The surface of D-ribose pyranase from Pseudomonadota covered by this 65-residue minibinder was made mostly of loops, with exposed prolines and aromatic rings bordered by charged side chains. All structures and binding outcomes described here were computed, and none rests on a measured affinity.

Target sequence: MKKTLLLNSALSRIVAEAGHGDLICVADTGLPIPAGPERIDLSVSPSLPSTLQLLNALSSELCVESITYAHELDLDSGQQTRLLSAISQGWSHALAADADTLPHEQFKQLTRQCKAIIRTGDFTPYYNVILRCGVPF

Starting binder: VPSEAERRAQREAVFAAYYFSWRRLARRIKDPELRREEEEKAELFRSYQADNPDGDPYEFAQLVN

Structure prediction before any mutation:
């Protein structure tokens, strides 16, 4: 039995395979997912899982050195605050403070470079995050 | 296995969830041009559903995003 919050077998494999600088996207239900990245569809129902639930589980095992999200999420300050709070609590205040943004169209182009894209049940517009994998040392 | 009526109700609920999620975002936007842009995306869910009662809301969401 696994000891951390990250129980999912496909995600556990991706975390074990991830190298320094690899990109992993946690996507809302509506993000178009291009060919190339591994598509991991974990959506079950609306809100299940949420982006924040996924980030919490990943934070128990994945080293992250930077994050990127779409500039349009800043239009919803409440959701932007919840996202950055989850990053701060799961990883660090510094990681949340140094978060990068891209216009959504550029964010979608960056997803083509991801190792994996994890689809959630989150209906929140623009609620997608790209995690750049770090090192534990 | 859900009936056809149940599947139809589920599709309608998903279209409504997208419509209201985008409307909620738009109402928080102060800039009227940006607000209008996001309101138009919300209305796409409503108008597409009206014209396509058997349409897949998740496929349509990918086109809007």
């Amino acid at each position: 039995m696994k000891k951390t919050l990250l129980l999912n077998s496909a995600l556990s494999r991706i975390v074990a395979e991830a190298g320094h600088g690899d990109l992993i996207c946690v996507a809302d239900t509506g993000l178009p997912i291009p060919a190339g990245p591994e598509r991991i569809d974990l959506s079950v129902s609306p809100s299940l899982p949420s982006t924040l639930q996924l980030l919490n589980a990943l934070s128990s095992e994945l080293c992250v050195e930077s994050i990127t999200y779409a500039h349009e999420l800043d239009l919803d300050s409440g959701q932007q605050t919840r996202l950055l709070s989850a990053i701060s609590q799961g990883w660090s205040h510094a990681l949340a403070a140094d978060a990068d943004t891209l216009p959504h169209e550029q964010f979608k182009q960056l997803t083509r470079q991801c190792k994996a894209i994890i689809r959630t049940g989150d209906f929140t517009p623009y609620y997608n995050v790209i995690l750049r994998c770090g090192v534990p040392f | 296995v859900p009936s056809e009526a149940e599947r139809r109700a589920q599709r309608e609920a998903v279209f409504a969830a997208y419509y209201f999620s985008w409307r909620r975002l738009a109402r928080r936007i102060k800039d009227p041009e940006l607000r209008r842009e996001e309101e138009e995306k919300a209305e796409l869910f409503r108008s597409y559903q009206a014209d396509n009662p058997d349409g897949d809301p998740y496929e349509f969401a990918q086109l809007v995003n």

The binder's first helix lay across the target's Phe123, Pro125, Leu75 and Asp76. Its second helix reached the target's Tyr126, and its third helix and tail met the target's loop from Thr29 to Pro32. Each design was made from the current lead, initially the starting binder, and compared with it.

Y18F+A61G altered the binder's first and third helices. Tyr18 had hydrogen-bonded to the target's Thr29 and rested on Phe123, while Ala61 only grazed the target's Gly30. The pair was predicted to improve binding and became the current lead. Phe18 lay against the target's Gly30 and Phe123, and Gly61 stayed marginal. The ring may have mattered more than its hydroxyl, though neither change was tested alone.

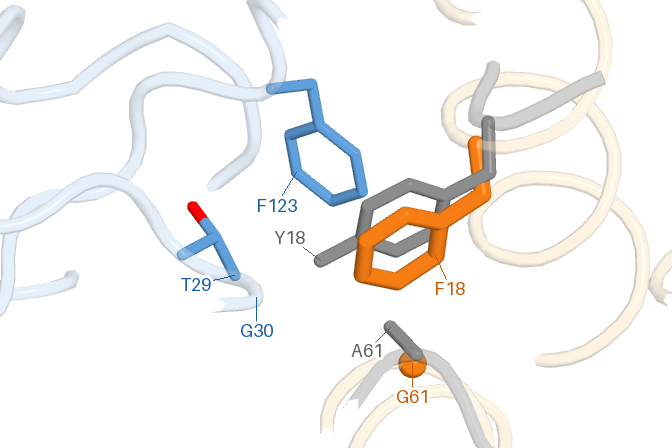
Y18F+A61G near target Thr29, Gly30 and Phe123, with old side chains in gray, new ones in orange and target residues in blue. Only one of the repeated predictions is pictured each time, with dashes for its possible hydrogen bonds; the text goes by what most predictions agree on, which may be fewer bonds.

V14I+E38R+Q62E touched all three helices. Val14 had leaned on the target's Phe123, Glu38 had packed and hydrogen-bonded with its Tyr126, and Gln62 had met its Pro32. This design was predicted to strengthen binding and was carried forward. Ile14 additionally reached the target's Pro46, Arg38 kept a hydrogen bond to Tyr126, and Glu62 formed a salt bridge with the target's Arg39. Wider nonpolar coverage and the charge pair plausibly outweighed the loss of binder Lys41's bond to Tyr126.

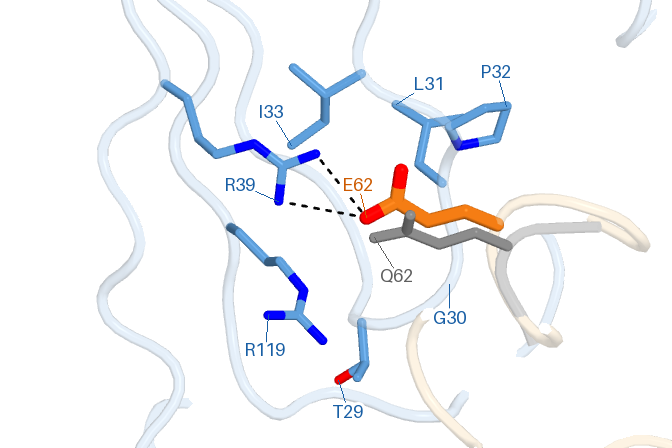
Q62E beside target Pro32, Arg39 and Arg119.

In R28P+L34F+E62K, Arg28 and Glu62 had paired with the target's Asp76 and Arg39, respectively, and Leu34 had brushed its Leu75. The changes were predicted to impair binding severely. No reliable arrangement of the complex emerged. Both salt-bridging side chains were gone, and proline may have distorted the end of the first helix.

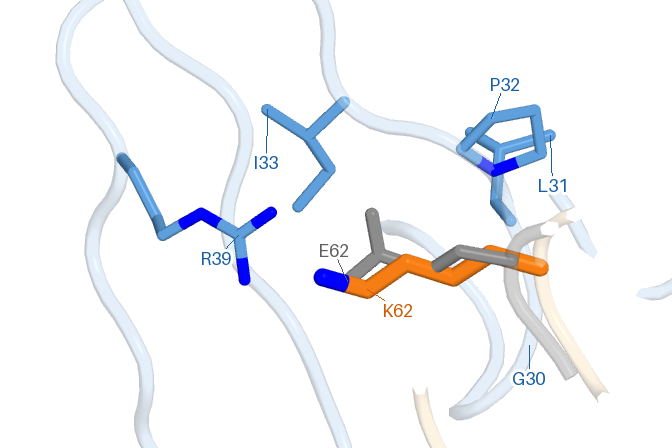
E62K, overlaid on the earlier pose, near target Pro32 and Arg39.

W22V+E62R replaced a tryptophan lying on the target's Pro125 and Tyr126, along with the glutamate paired with its Arg39. Binding was predicted to weaken sharply, and the binder's placement became uncertain. Valine probably could not replace the broad indole face, although the charge reversal complicated that reading.

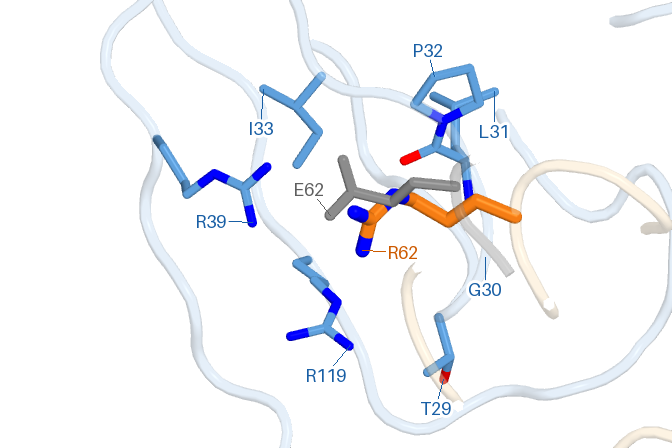
E62R, overlaid on the earlier pose, near target Pro32, Arg39 and Arg119.

L25R+D54E+E62R combined that reversal with changes to Leu25, nestled among the target's Leu75, Asp76, Pro125 and Tyr126, and to Asp54, a loop residue with no consistent partner. It was predicted to diminish binding greatly. The model gave no dependable fit, perhaps because a charged group suited Leu25's largely nonpolar surroundings poorly.

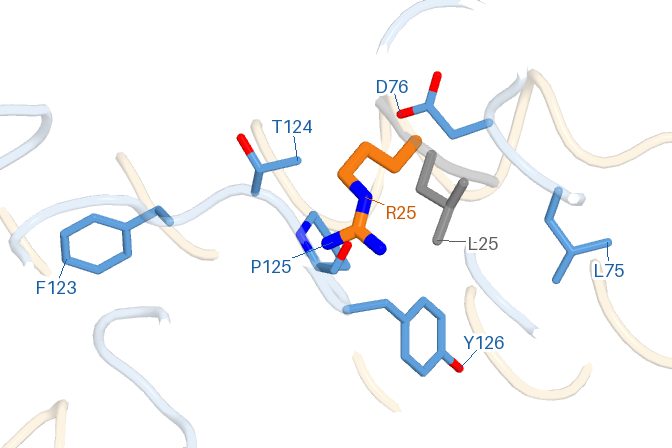
L25R, overlaid on the earlier pose, among target Leu75, Asp76, Pro125 and Tyr126.

I14E+L34N put polar groups where Ile14 had covered the target's Pro46 and Phe123 and Leu34 had skimmed its Leu75. The pair was predicted to weaken binding drastically and could not be placed with confidence. A carboxylate against those rings would likely shed water without finding a partner.

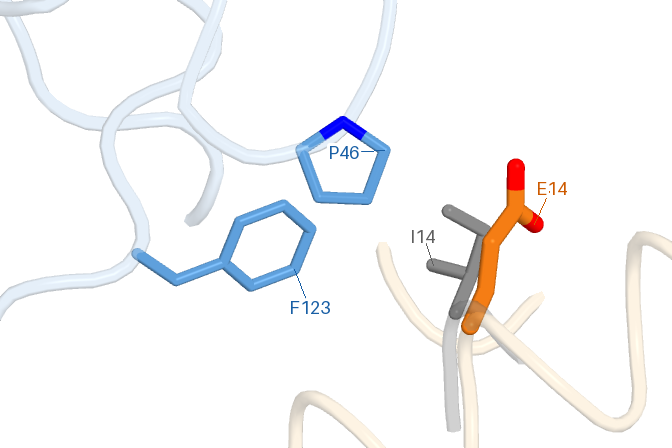
I14E, overlaid on the earlier pose, beside target Pro46 and Phe123.

W22M+L25I exchanged the binder's two nonpolar residues bearing on the target's Pro125 and Tyr126. The combination was predicted to impair binding heavily, leaving the binding mode unresolved. Both replacements were hydrophobic, which suggested that shape also counted.

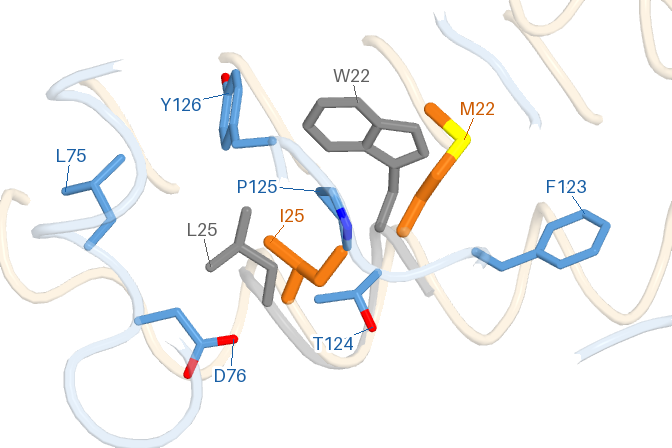
W22M+L25I, overlaid on the earlier pose, near target Leu75, Pro125 and Tyr126.

G61A+E62R changed third-helix neighbors: Gly61, at the fringe of the target's Gly30, and Glu62, which met its Pro32 and Arg39. This design was predicted to boost binding and took over as the current lead. Arg62 hydrogen-bonded to the backbone of the target's Thr29 and lay along Gly30, Pro32 and Arg119, despite the nearby like charge. Binder Asn65 gained contacts with the same loop. Ala61 stayed peripheral but may have steadied the helix. E62R's presence here pointed to its companion changes as the likelier causes of the earlier losses.

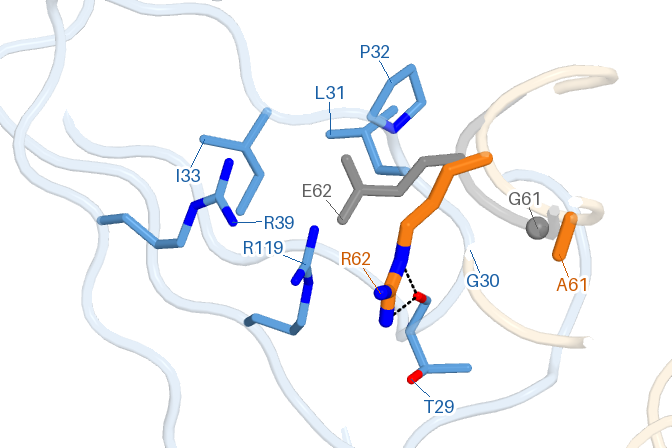
G61A+E62R against target Thr29, Gly30, Pro32 and Arg119.

A17K+L25F enlarged Ala17, which sat on the target's Phe123, and Leu25, between its Leu75 and Pro125. It was predicted to leave binding essentially unchanged and was not adopted. Lys17 reached the target's Pro46 and Phe25 kept all of leucine's partners, but binder Ser21 lost its packing on Pro125 and its hydrogen bond to the Phe123 backbone. Gains and losses may have cancelled.

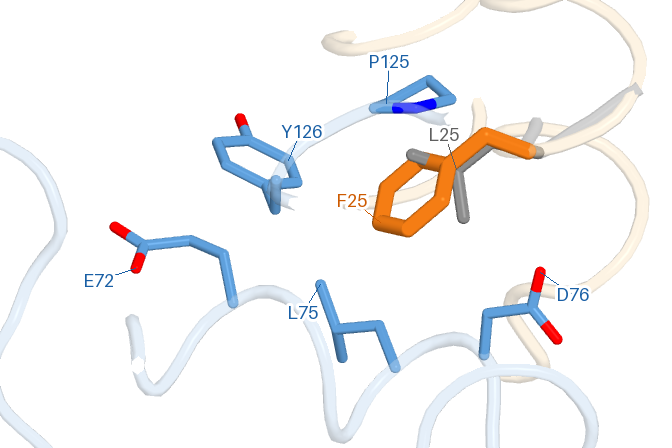
L25F among target Leu75, Asp76, Pro125 and Tyr126.

R28P+R62E+N65H altered Arg28, paired with the target's Asp76; Arg62, on its Thr29 loop; and the terminal Asn65, hydrogen-bonded to its Gly30, His104 and Lys108. Binding was predicted to diminish steeply, with no trustworthy pose. Disturbing polar contacts at both ends of the interface probably cost too much.

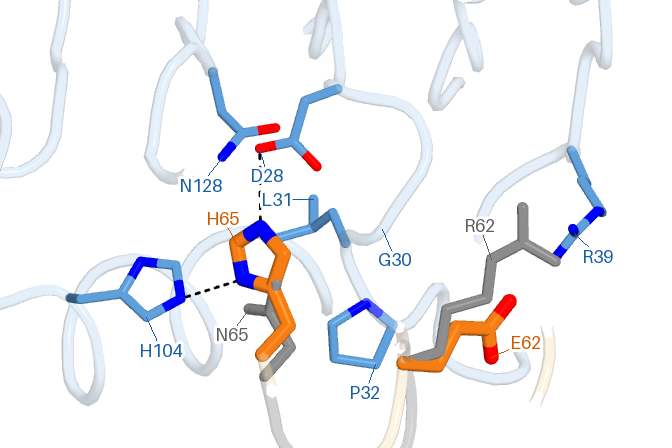
R62E+N65H near target Gly30, Pro32, Arg39 and His104.

L25I+L34R changed two leucines near the target's Leu75, the first well seated and the second only glancing. They were predicted to weaken binding substantially. Ile25 kept the target's Leu75, Asp76 and Pro125 but lost Tyr126, while Arg34 remained marginal. Isoleucine branches close to the backbone and may have filled the space less well.

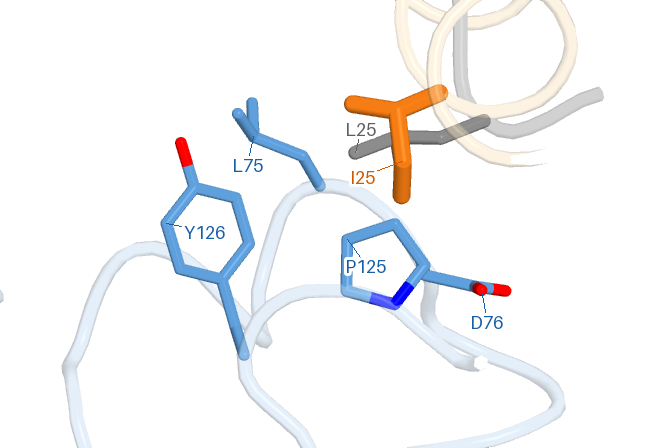
L25I beside target Leu75, Asp76, Pro125 and Tyr126.

R28I+A61L replaced the salt-bridge partner of the target's Asp76 and the small residue beside its Gly30. The design was predicted to impair binding greatly. Ile28 touched Asp76 without balancing its charge. Leu61 pressed on Gly30, while binder Arg62 lost that contact and its bond to the target's Thr29, suggesting crowding.

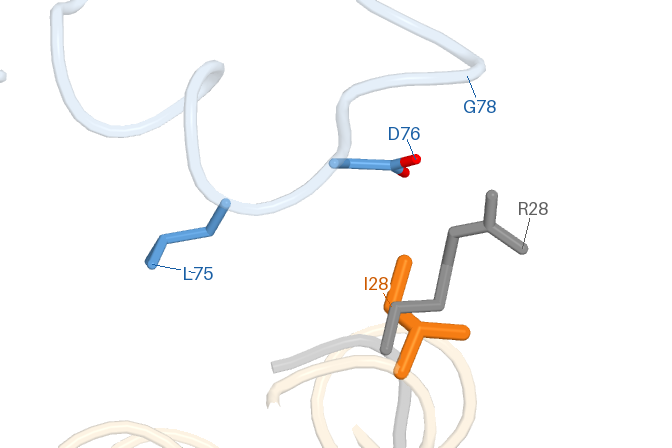
R28I near target Leu75 and Asp76.

I14L+R24E altered Ile14, on the target's Pro46 and Phe123, and Arg24, in passing contact with its Thr124. These changes were predicted to diminish binding strongly. Leu14 no longer reached Pro46, Glu24 had no steady partner, and binder Arg62 slipped from the target's Thr29 and Arg119. The local differences did not readily explain so large an effect.

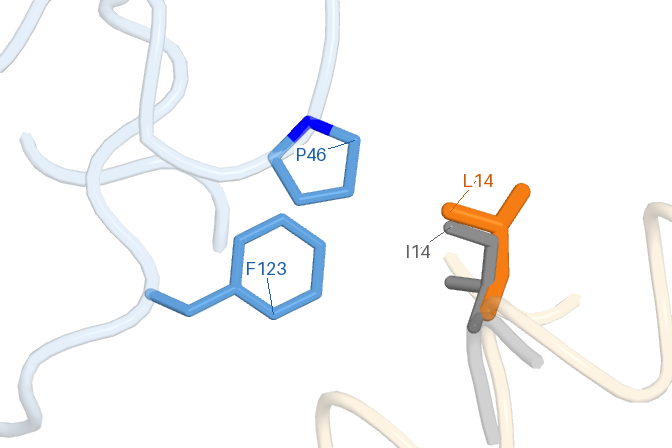
I14L beside target Pro46 and Phe123.

S21W+N65Y introduced aromatic rings where Ser21 had met the target's Phe123 backbone and Pro125, and Asn65 its Gly30, Pro32, His104 and Lys108. Binding was predicted to weaken profoundly, and no convincing complex formed. Either close-fitting polar site may have lacked room for a ring.

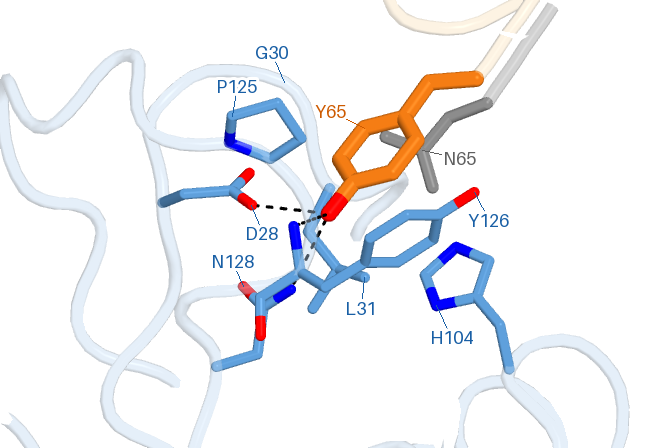
N65Y near target Gly30, Leu31 and His104.

L25V+R62L shortened the leucine spanning the target's Leu75 and Tyr126 and replaced the arginine bonded to its Thr29. The pair was predicted to impair binding severely, leaving the binder's position in doubt. Valine presumably underfilled its site, and leucine's side chain could offer no hydrogen bond.

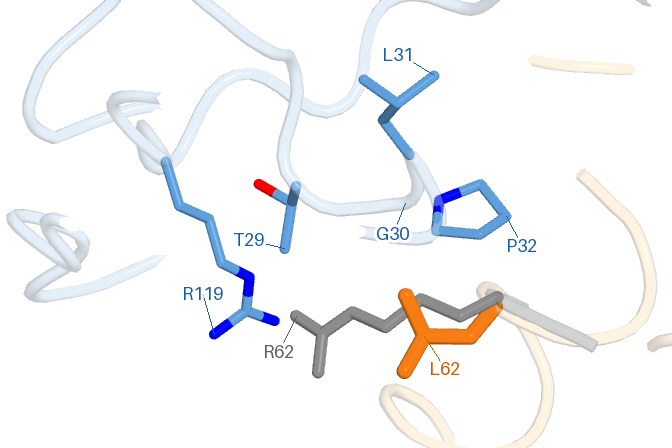
R62L near target Thr29, Gly30, Pro32 and Arg119.

L25Q+R62E changed the same residues, seated on the target's Pro125 patch and Thr29 loop. It was predicted to diminish binding by a wide margin. Gln25 hydrogen-bonded to the target's Asp76 and Pro125 backbone but left Leu75 and Tyr126. Glu62 touched only the target's Pro32, without regaining its former salt bridge. The new hydrogen bonds apparently did not repay the lost contacts.

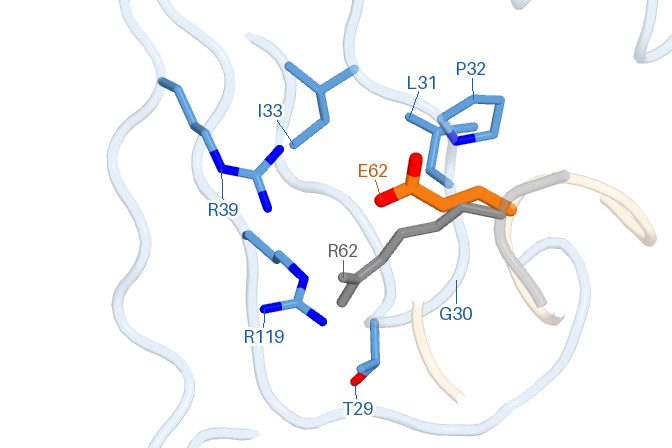
R62E near target Pro32, Arg39 and Arg119.

I14R+R28Q+Y58R changed Ile14 and Tyr58, both against the target's Phe123, and Arg28, paired with its Asp76. The design was predicted to weaken binding drastically and yielded no credible placement. Surrounding a nonpolar ring with charges while removing a salt bridge was a plausible cause.

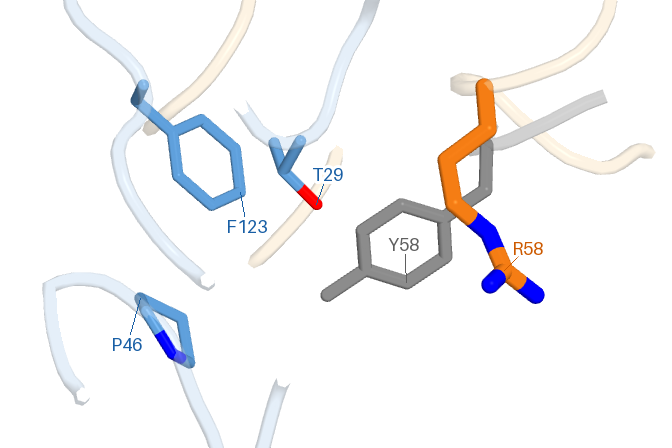
Y58R, overlaid on the earlier pose, near target Thr29, Pro46 and Phe123.

F18W+R62Y altered Phe18, on the target's Thr29 and Phe123, and Arg62, along its Thr29 loop. It was predicted to impair binding. Trp18 added the target's Gly30, and Tyr62 lay on Gly30, Leu31 and Pro32 while hydrogen-bonding to the target's Arg39 and Arg119. However, binder Asn65 lost its hold on Gly30, Pro32 and His104, so the rings may have displaced the tail.

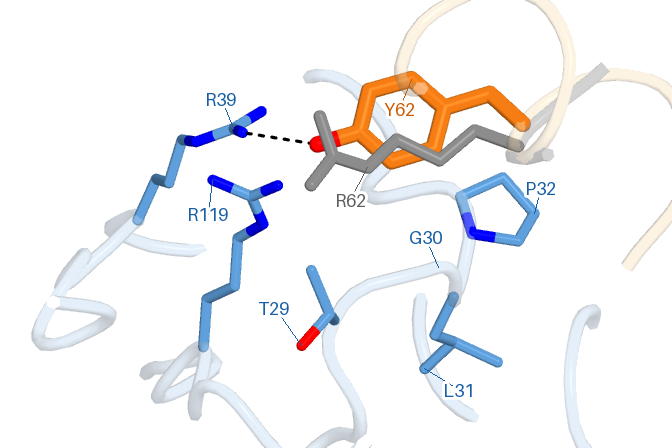
R62Y among target Gly30, Leu31, Pro32, Arg39 and Arg119.

L25M+I29G changed Leu25 and the loop residue Ile29, both resting on the target's Leu75. Binding was predicted to diminish greatly, and the pose was indeterminate. Glycine removed a nonpolar side chain and probably loosened the loop, so methionine's own effect remained unknown.

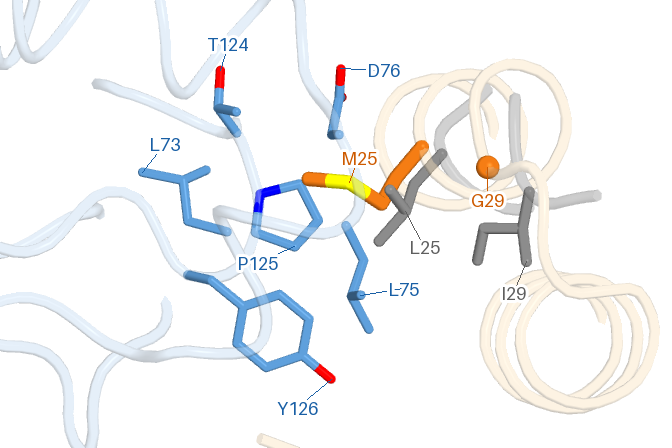
L25M+I29G, overlaid on the earlier pose, near target Leu75, Asp76 and Pro125.

The best design overall was the one produced by G61A+E62R. With Ala61 restored, it differed from the start by V14I+Y18F+E38R+Q62R. It had a confidently modelled interface and was predicted to strengthen binding greatly over the starting binder.

Final binder: VPSEAERRAQREAIFAAFYFSWRRLARRIKDPELRREREEKAELFRSYQADNPDGDPYEFARLVN

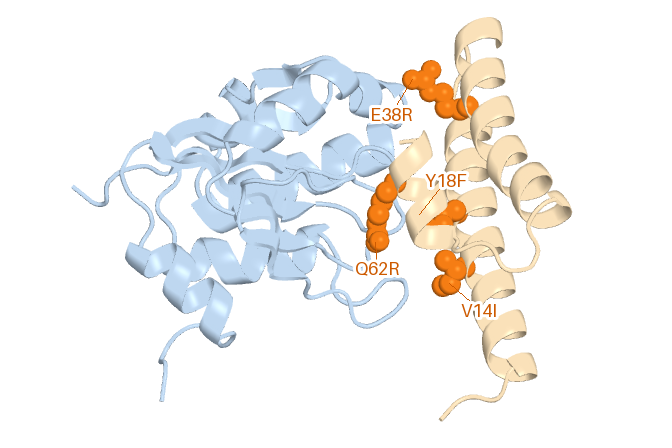
The whole final complex, with the target in pale blue, the binder in pale orange and side chains that differ from the start as orange spheres.

The predictions favored a well-fitted nonpolar face on the binder's first helix. Ile14, Ala17 and Phe18, helped by Tyr58, covered the target's Phe123. Trp22 and Leu25 covered its Pro125 and Tyr126, with Leu25 and Ile29 meeting its Leu75. At position 25, only phenylalanine appeared in a design that matched leucine's predicted binding.

Around that face, the predictions favored specific polar partners: a small Ser21 at the target's Phe123 backbone, Arg28 at its Asp76, Arg38 at its Tyr126, Arg62 along its Thr29 loop, and Asn65 at its Gly30 and His104. They disfavored designs with charge at binder position 14, polar or beta-branched residues at 25, a smaller residue at 22, no arginine at 28, or added bulk at 21, 61 or 65. Because changes always came in groups, these preferences remained inferences about individual positions.